Learning What a Minibinder Needs on a DUF5085 Family Protein

How does a small protein hold a surface that is greasy in the middle and charged at the rim? The target is a DUF5085 family protein from Ruminococcus, and the sequence shown may be one domain of it. At this site, isoleucines, leucines and aromatic rings form a hydrophobic patch, while acids, a lysine and exposed backbone surround it. A binder must fill the first without neglecting the second. The candidate is an 88-residue minibinder. Everything here is computed, not measured: each effect comes from comparing the interface scores a structure prediction model gives to two designs.

Target sequence: MQITEHQSIHIDNLISYNTNIRYSDILKLTHYISDNIKVLDLTQKDKIIFSEKNHLPDDTVNVNILIPVNEIIPKCEEFDYRPVFHLDNAVIIRHEGNWTEIHNTETVLHEFIENNNFKTVTSSYYIVVRNGNSNSEDCIIDICIGVEAQSHR
Starting binder sequence: MEEFDEENDEELEEFLEELEEQLERFYKKIKEKTKGNEELYEYYKKRYKKLKKALDEIANGNGDISISTKLSLIKFIIRLALAQIDKQ

This is the structural model for those sequences.
């Protein structure tokens, strides 16, 4: 119902950070990252993006977190530099509410993709519009999947 | 039941050791970069105090995140701070 199509996303100059965390900790981690890079006089220039790489035992996930920042940071052991994040043609659904219910929202997006015969070219990306409170309530997350451009007459 | 708390105590002890090691590495880098420059040393000393305060708040239970997640966050922040110093 709240799905948008044909969206283009372009974000420059990101820190790419991979870590294993408890699934329930993902939004809290993005919040703490946002707050703590300010101690280093770094400016977050855009919303944090994350993607899930692998699910592990005990509700642990391997995640990639992209942090758009105002300066180029050299690569090191724990993180990498990413010059651009780009999706040419995305379908997007906005999740508003509790983080624990994100699966329900993502199911709606996948059903929409299947029913409209879209062909996906990316996995799901999660854009943190609002982290929510300490219990991850009242969050706003855009779930984005890149799809092939379809030929039209 | 309380026997299982010893595993948590070991994890916490490793966490605190890692934090101390990372802070000492950061402090050593400051002394190297500011050798012979008192004004620059005072600038980075103030930044170190802000960083240490932020890390202490994470370590002392900012929210309900796991110890391993706290450690990951602390390592990320310290390594970012070190990368900024090296960039100069």

The binder's third helix does most of the work. Its L73, F76 and L80 cover the greasy patch, which includes target I15, Y17, L29, I33 and F79. Near the helix's start, binder T69 and S72 reach target D25, Y17 and T19. Binder R47, on helix 2, pairs with target D41, and the loop residue I65 rests on target D25, K28 and Y32. This design is the first reference.

Trial 1 asks how much side chain the end of helix 3 needs. The replacements are L80A + A83G. Binder L80 touches target I15, L40, L42, I73 and F79; A83 only grazes I73, P74 and F79. What happens when both shrink?
Prediction: computed binding is essentially unchanged, and the reference stays. A80 keeps only target L40 and F79, while binder K50 gains a salt bridge with D41. That new charge pair may offset some of the lost greasy contact.

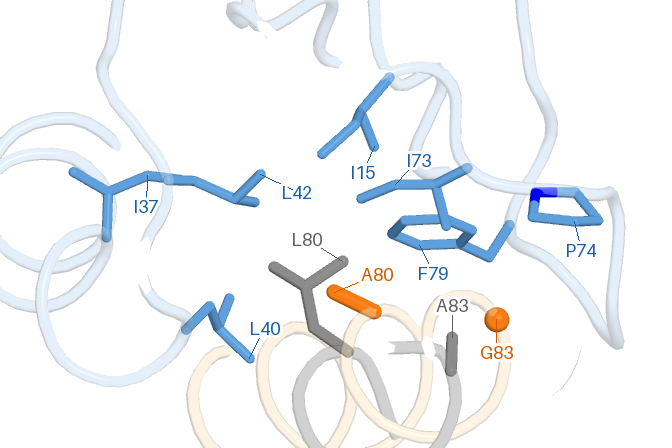
L80A and A83G, old side chains gray and new ones orange, near target residues I15, I37, L40, L42, I73, P74 and F79 in blue. These views use one predicted model apiece and draw its polar contacts as dashes; a bond that most other predictions lack is treated as absent in the text.

Trial 2 tests size at the start of helix 3 with G63M + T69W. Binder G63 touches nothing steadily. T69 packs against target I21, D25 and L29 and hydrogen-bonds to D25. Can a large ring do better there?
Prediction: the pair is predicted to bind far more weakly, so the reference stays. W69 still meets target I21 and L29 but loses D25, and binder I65 lets go of K28 and Y32. The indole is probably too bulky for this spot, though M63 changed too.

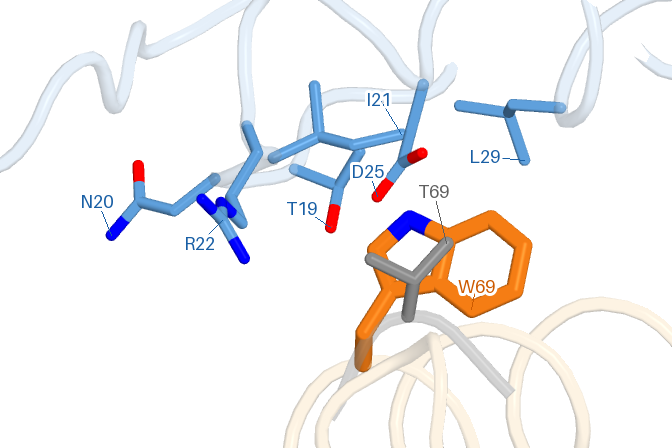
T69W beside target residues T19, N20, I21, R22, D25 and L29.

Trial 3 combines A54P + S66H + A83R. Binder A54, on helix 2, brushes target N36 and V39; the backbone of S66 bonds to D25; A83 grazes I73, P74 and F79. Do longer polar side chains pay here, alongside a proline?
Prediction: the trio underperforms in silico, and the reference stays. Yet contacts are gained: H66 reaches target R22, and R83 bonds to the backbone of P74 and K75. A proline within a helix is a plausible cost, but the contacts do not settle it.

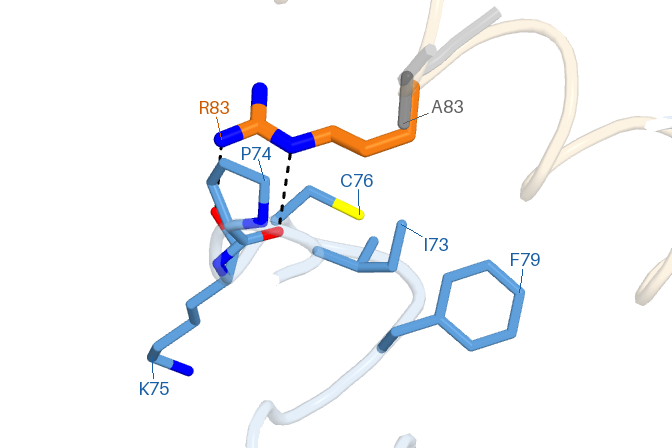
A83R beside target residues I73, P74, K75, C76 and F79.

Trial 4 brings in three rings: N62F + L80F + Q84Y. Binder N62 has no steady contact, L80 sits in its greasy pocket, and the Q84 side chain bonds to the backbone of target L40. Does a more aromatic surface suit the patch?
Prediction: computed binding goes down sharply; the reference stays. F62 finds target Y32 and F80 keeps all of L80's neighbors, but Y84 swaps its hydrogen bond for packing on I73, and binder F76 loses I15. Crowding from the added bulk is one likely reason.

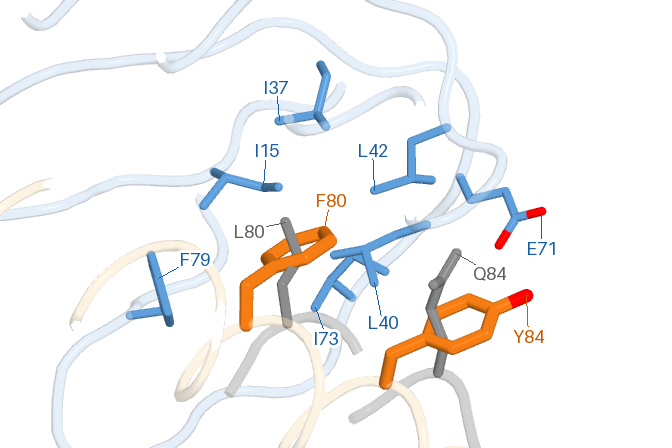
L80F and Q84Y beside target residues I15, I37, L40, L42, E71, I73 and F79.

Trial 5 changes greasy residues for other greasy residues: I65A + F76M + L80M. Binder I65 covers target D25, K28 and Y32; F76 covers I15, Y17, I33, I67 and F79; L80 lies alongside. Is being hydrophobic enough?
Prediction: the effect is strongly negative, and the reference stays. The model no longer settles on one placement, so no new contacts can be read. Flexible methionine probably fills the patch less firmly than a ring, and A65 gives up size as well.

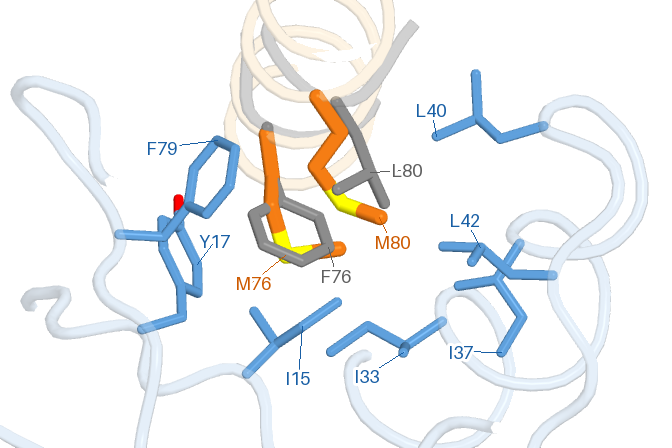
F76M and L80M beside target residues I15, Y17, I33, I37, L40, L42 and F79.

Trial 6 tries K50R + A81P + A83I. Binder K50 grazes target V39, A81 packs against L40, and A83 has only its light touches. Would a new charge contact and a larger greasy side chain help?
Prediction: the set is computed to be unfavorable, so the reference stays. R50 does pair with target D41, and I83 packs on P74 and C76. But binder I65 loses D25 and K28, and the S66 backbone bond to D25 disappears. As with the earlier proline, strain in the helix is a possible cause.

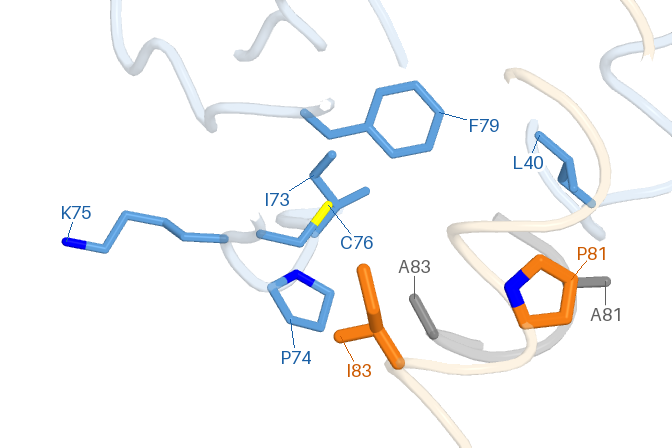
A81P and A83I beside target residues L40, I73, P74, K75, C76 and F79.

Trial 7 returns to position 69 with T69F + A83N + Q84V. Binder T69 still packs and hydrogen-bonds at target D25, A83 grazes its neighbors, and Q84 holds the backbone of L40. Is a smaller ring than tryptophan accepted?
Prediction: the trio is predicted to bind much more weakly; the reference stays. The pose shifts. F69 packs on target Y17, L29 and I33 but leaves D25, while V84 only grazes L42. Neither new side chain can make the polar bond its predecessor made, which probably contributes.

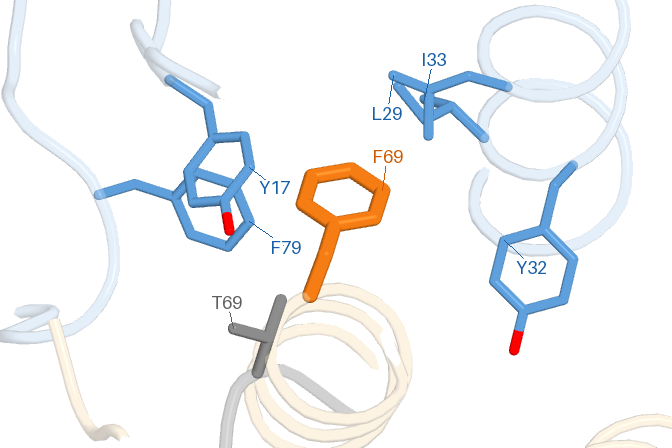
T69F, with the old binder laid onto the new pose, beside target residues Y17, L29, Y32, I33 and F79.

Trial 8 asks about shape along helix 3 with T69Y + F76I + I77V. Binder T69 bonds to target D25, F76 fills the central patch, and I77 packs on N36. Can tyrosine keep a polar group at 69 while branched side chains serve below?
Prediction: the trio underperforms by a wide margin in silico, and the reference stays. No settled placement emerges, so contacts cannot explain the drop. Lost aromatic bulk at 76 and excess bulk at 69 are both reasonable suspects.

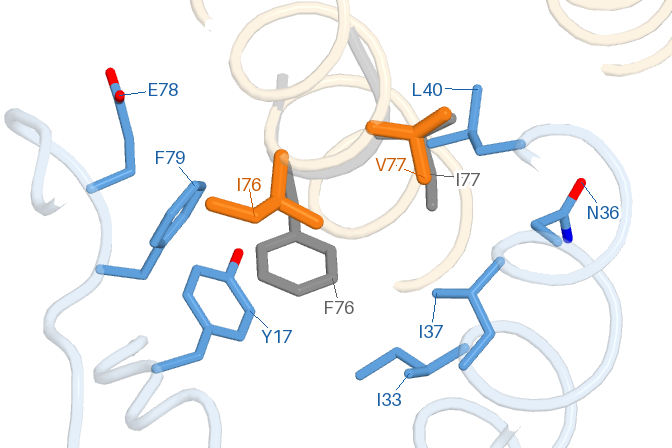
F76I and I77V, with the variant laid onto the earlier design's pose, beside target residues Y17, I33, N36, I37, L40, E78 and F79.

Trial 9 trims two arginines: R47K + R79A. Binder R47 pairs with target D41 and bonds to the backbone of L40. R79 pairs with E77 and E78 and packs on E78 and F79. How much are those charges worth?
Prediction: binding is predicted to be tighter, and this design becomes the reference. K47 now packs on target L40, A79 still packs on E78 and F79, and binder L80 gains I37. Salt bridges at an exposed rim may contribute little, though the two replacements are not separated.

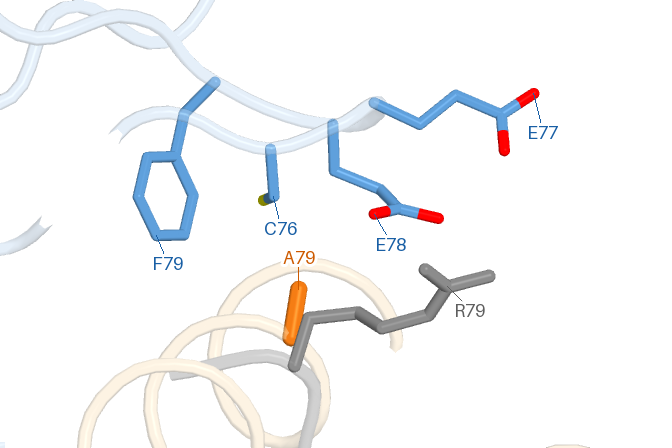
R79A beside target residues C76, E77, E78 and F79.

Trial 10 makes L51Q + A83T + K87M on that new reference. Binder L51 brushes target V39 and L40, A83 grazes its neighbors, and K87 pairs with E71 and bonds to the backbone of I72. Should the edge be more polar in one place and greasier in another?
Prediction: the effect is positive, and the trio is carried forward as the reference. Q51 bonds to target N36 and packs on V39 and L40, T83 packs on P74, and M87 packs on I73 and P74. Each side chain seems matched in polarity to its neighbors, but no single one can take the credit.

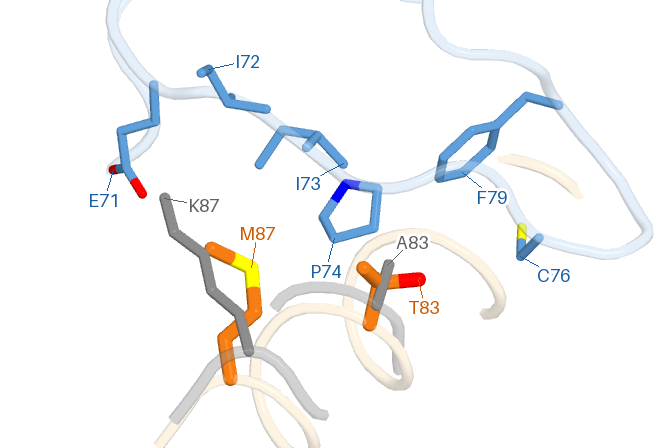
A83T and K87M beside target residues E71, I72, I73, P74, C76 and F79.

Trial 11 makes two modest-looking replacements, I58F + D64E. Binder I58 packs on target Y32. D64 bonds to Y32 through its side chain and to K28 through its backbone. Does one extra carbon on an acid matter?
Prediction: computed binding falls steeply, and the reference stays. The binder takes a different pose in which neither residue has a steady target contact. The added size may upset a close fit, but the contacts show the loss rather than its cause.

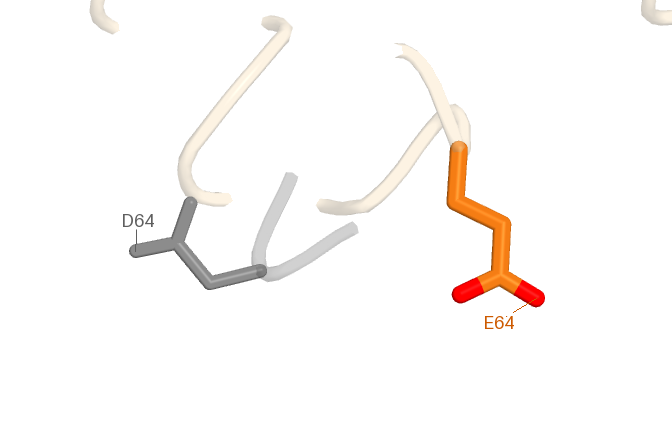
D64E, with the old binder laid onto the new pose and no target residue close enough to be drawn.

Trial 12 changes the heart of helix 3: S72L + L73E + M87N. Binder S72 bonds to target Y17 and T19, L73 packs against L29, Y32 and I33, and M87 covers I73 and P74. What if polar and greasy trade places?
Prediction: the trio is computed to be highly unfavorable; the reference stays. No reliable placement remains to inspect. An acid at 73 would face a mostly greasy pocket, a likely problem, while L72 cannot make serine's side-chain bond.

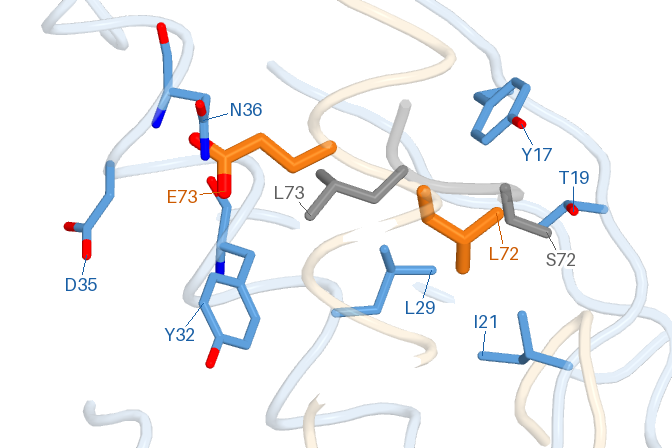
S72L and L73E, with the variant laid onto the earlier design's pose, beside target residues Y17, T19, I21, L29, Y32, D35 and N36.

Trial 13 combines D64E + T69E + S72Y. Binder D64 holds target K28 and Y32, T69 bonds to D25, and S72 bonds to Y17 and T19. Can longer polar side chains keep these links?
Prediction: the trio is predicted to bind far more weakly, so the reference stays. The pose is different: E64 and E69 have no steady contact, and Y72 merely brushes target E78. An acid at 69 would meet the like charge of D25, a plausible part of the trouble.

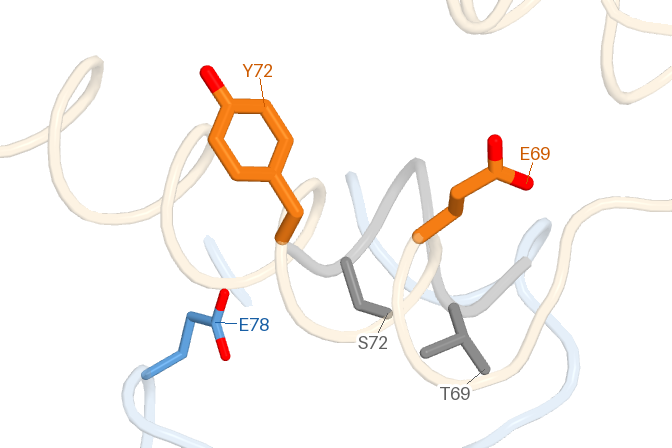
T69E and S72Y, with the old binder laid onto the new pose, beside target residue E78.

Trial 14 pairs I58L + I77Q. Binder I58 packs on target Y32, and I77 packs on N36. Since N36 is polar, might glutamine be the better partner?
Prediction: the pair greatly underperforms in silico, and the reference stays. Q77 does bond to target N36 and also packs on Y32, but the overall pose is different and L58 touches nothing steadily. One well-matched polar contact evidently does not secure the whole interface; the contacts do not say which replacement costs more.

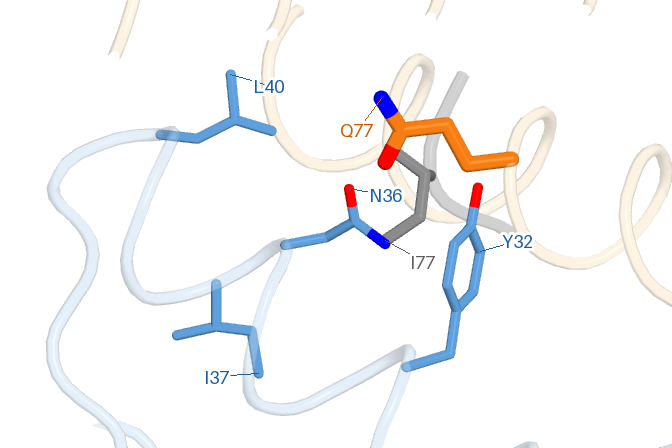
I77Q beside target residues Y32, N36, I37 and L40.

Trial 15 enlarges three positions: S66K + L73Y + A79M. Binder S66 bonds to target D25 through backbone and side chain, L73 fills its pocket by L29, Y32 and I33, and A79 packs on E78 and F79. Could a lysine pair with D25 while larger side chains add contact?
Prediction: the effect is strongly negative; the reference stays. In the new pose K66 and M79 have no steady contact, and Y73 packs on target L40 instead. Extra size, plus a hydroxyl at 73, probably disturbs the fit.

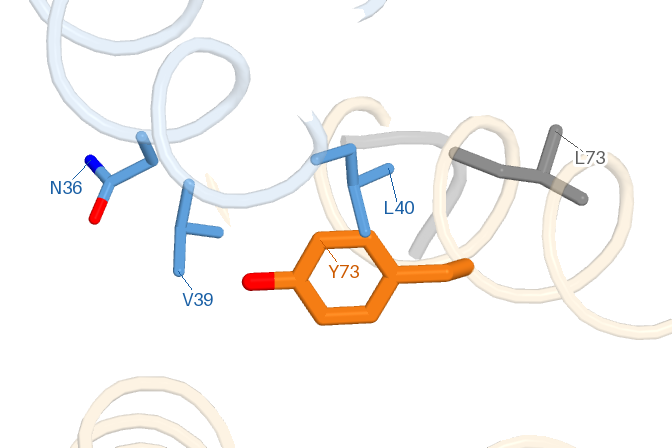
L73Y, with the old binder laid onto the new pose, beside target residues N36, V39 and L40.

Trial 16 makes M1N + G61D + T69S. Binder M1 and G61 have no steady contact, and T69 has its familiar place by target I21, D25 and L29. What do a small loop acid and a slimmer hydroxyl side chain do?
Prediction: computed binding goes up, and this design becomes the reference. D61 bonds to and packs on target Y32, S69 bonds to the backbone of N20, and binder K47 now pairs with D41. Small polar groups appear to suit these spots, even though S69 gives up T69's contacts with D25. N1 still touches nothing.

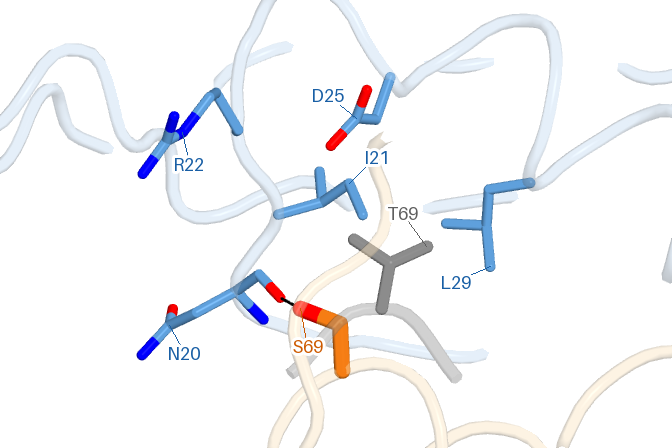
T69S beside target residues N20, I21, R22, D25 and L29.

Trial 17 tests Q51D + F76Y. Binder Q51 bonds to target N36 and packs on V39 and L40; F76 packs on I15, Y17, I33 and F79. Is a hydroxyl on the central ring tolerated, along with a shorter, charged side chain at 51?
Prediction: the pair is predicted to bind far more weakly, and the reference stays. The pose changes, and neither residue keeps a steady contact. A polar hydroxyl in a greasy patch is a likely handicap, although D51 may share the blame.

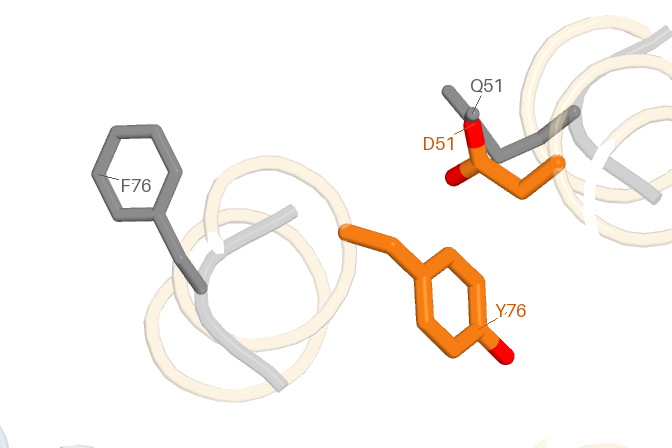
Q51D and F76Y, with the old binder laid onto the new pose and no target residue close enough to be drawn.

Trial 18 works at the margins with E57D + N62P + S68K. Binder E57 only grazes target Y32, while N62 and S68 have no steady contact. Does the edge of the binder matter?
Prediction: computed binding stays level, and the reference is kept. D57 still grazes target Y32, and P62 and K68 touch nothing steadily. With so little contact before or after, a flat result is unsurprising.

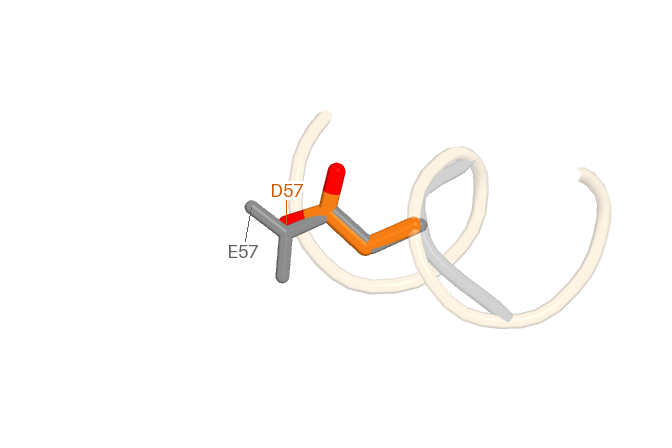
E57D, with no target residue close enough to be drawn.

The best design overall is therefore the one from trial 16. It carries M1N, R47K, L51Q, G61D, T69S, R79A, A83T and K87M, and is predicted to bind far more tightly than the start.

Final binder sequence: NEEFDEENDEELEEFLEELEEQLERFYKKIKEKTKGNEELYEYYKKKYKKQKKALDEIANDNGDISISSKLSLIKFIIALALTQIDMQ

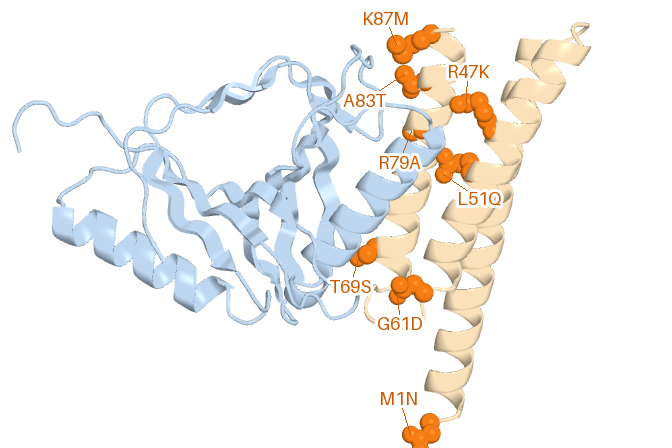
The whole final complex, target pale blue and binder pale orange, with the side chains that differ from the start as orange spheres.

What does this target want? The predictions favor a greasy core on helix 3: phenylalanine at binder 76, against target I15, Y17, I33 and F79, and leucine at 73, against L29, Y32 and I33. Methionine, isoleucine and tyrosine at 76 all came with large losses, as did glutamate and tyrosine at 73, though always in company. Position 80 is less settled: leucine makes broad contact, yet alanine came out level beside A83G.

Around that core, small polar side chains are favored. Serine suits binder 69 and 72, while large rings or an acid at 69 accompany steep losses. Aspartate at 64 looks better than glutamate, and glutamine at 84 holds the backbone of target L40. Isoleucine at 58, 65 and 77 is also worth keeping, with the same doubt about shared trials. At the rim, lysine at 47 can pair with target D41, alanine at 79 suffices, and methionine at 87 covers I73 and P74. Avoid bulk where space is tight, charge in the greasy patch and, more tentatively, proline within the helices. Whether any of these designs really binds remains unknown.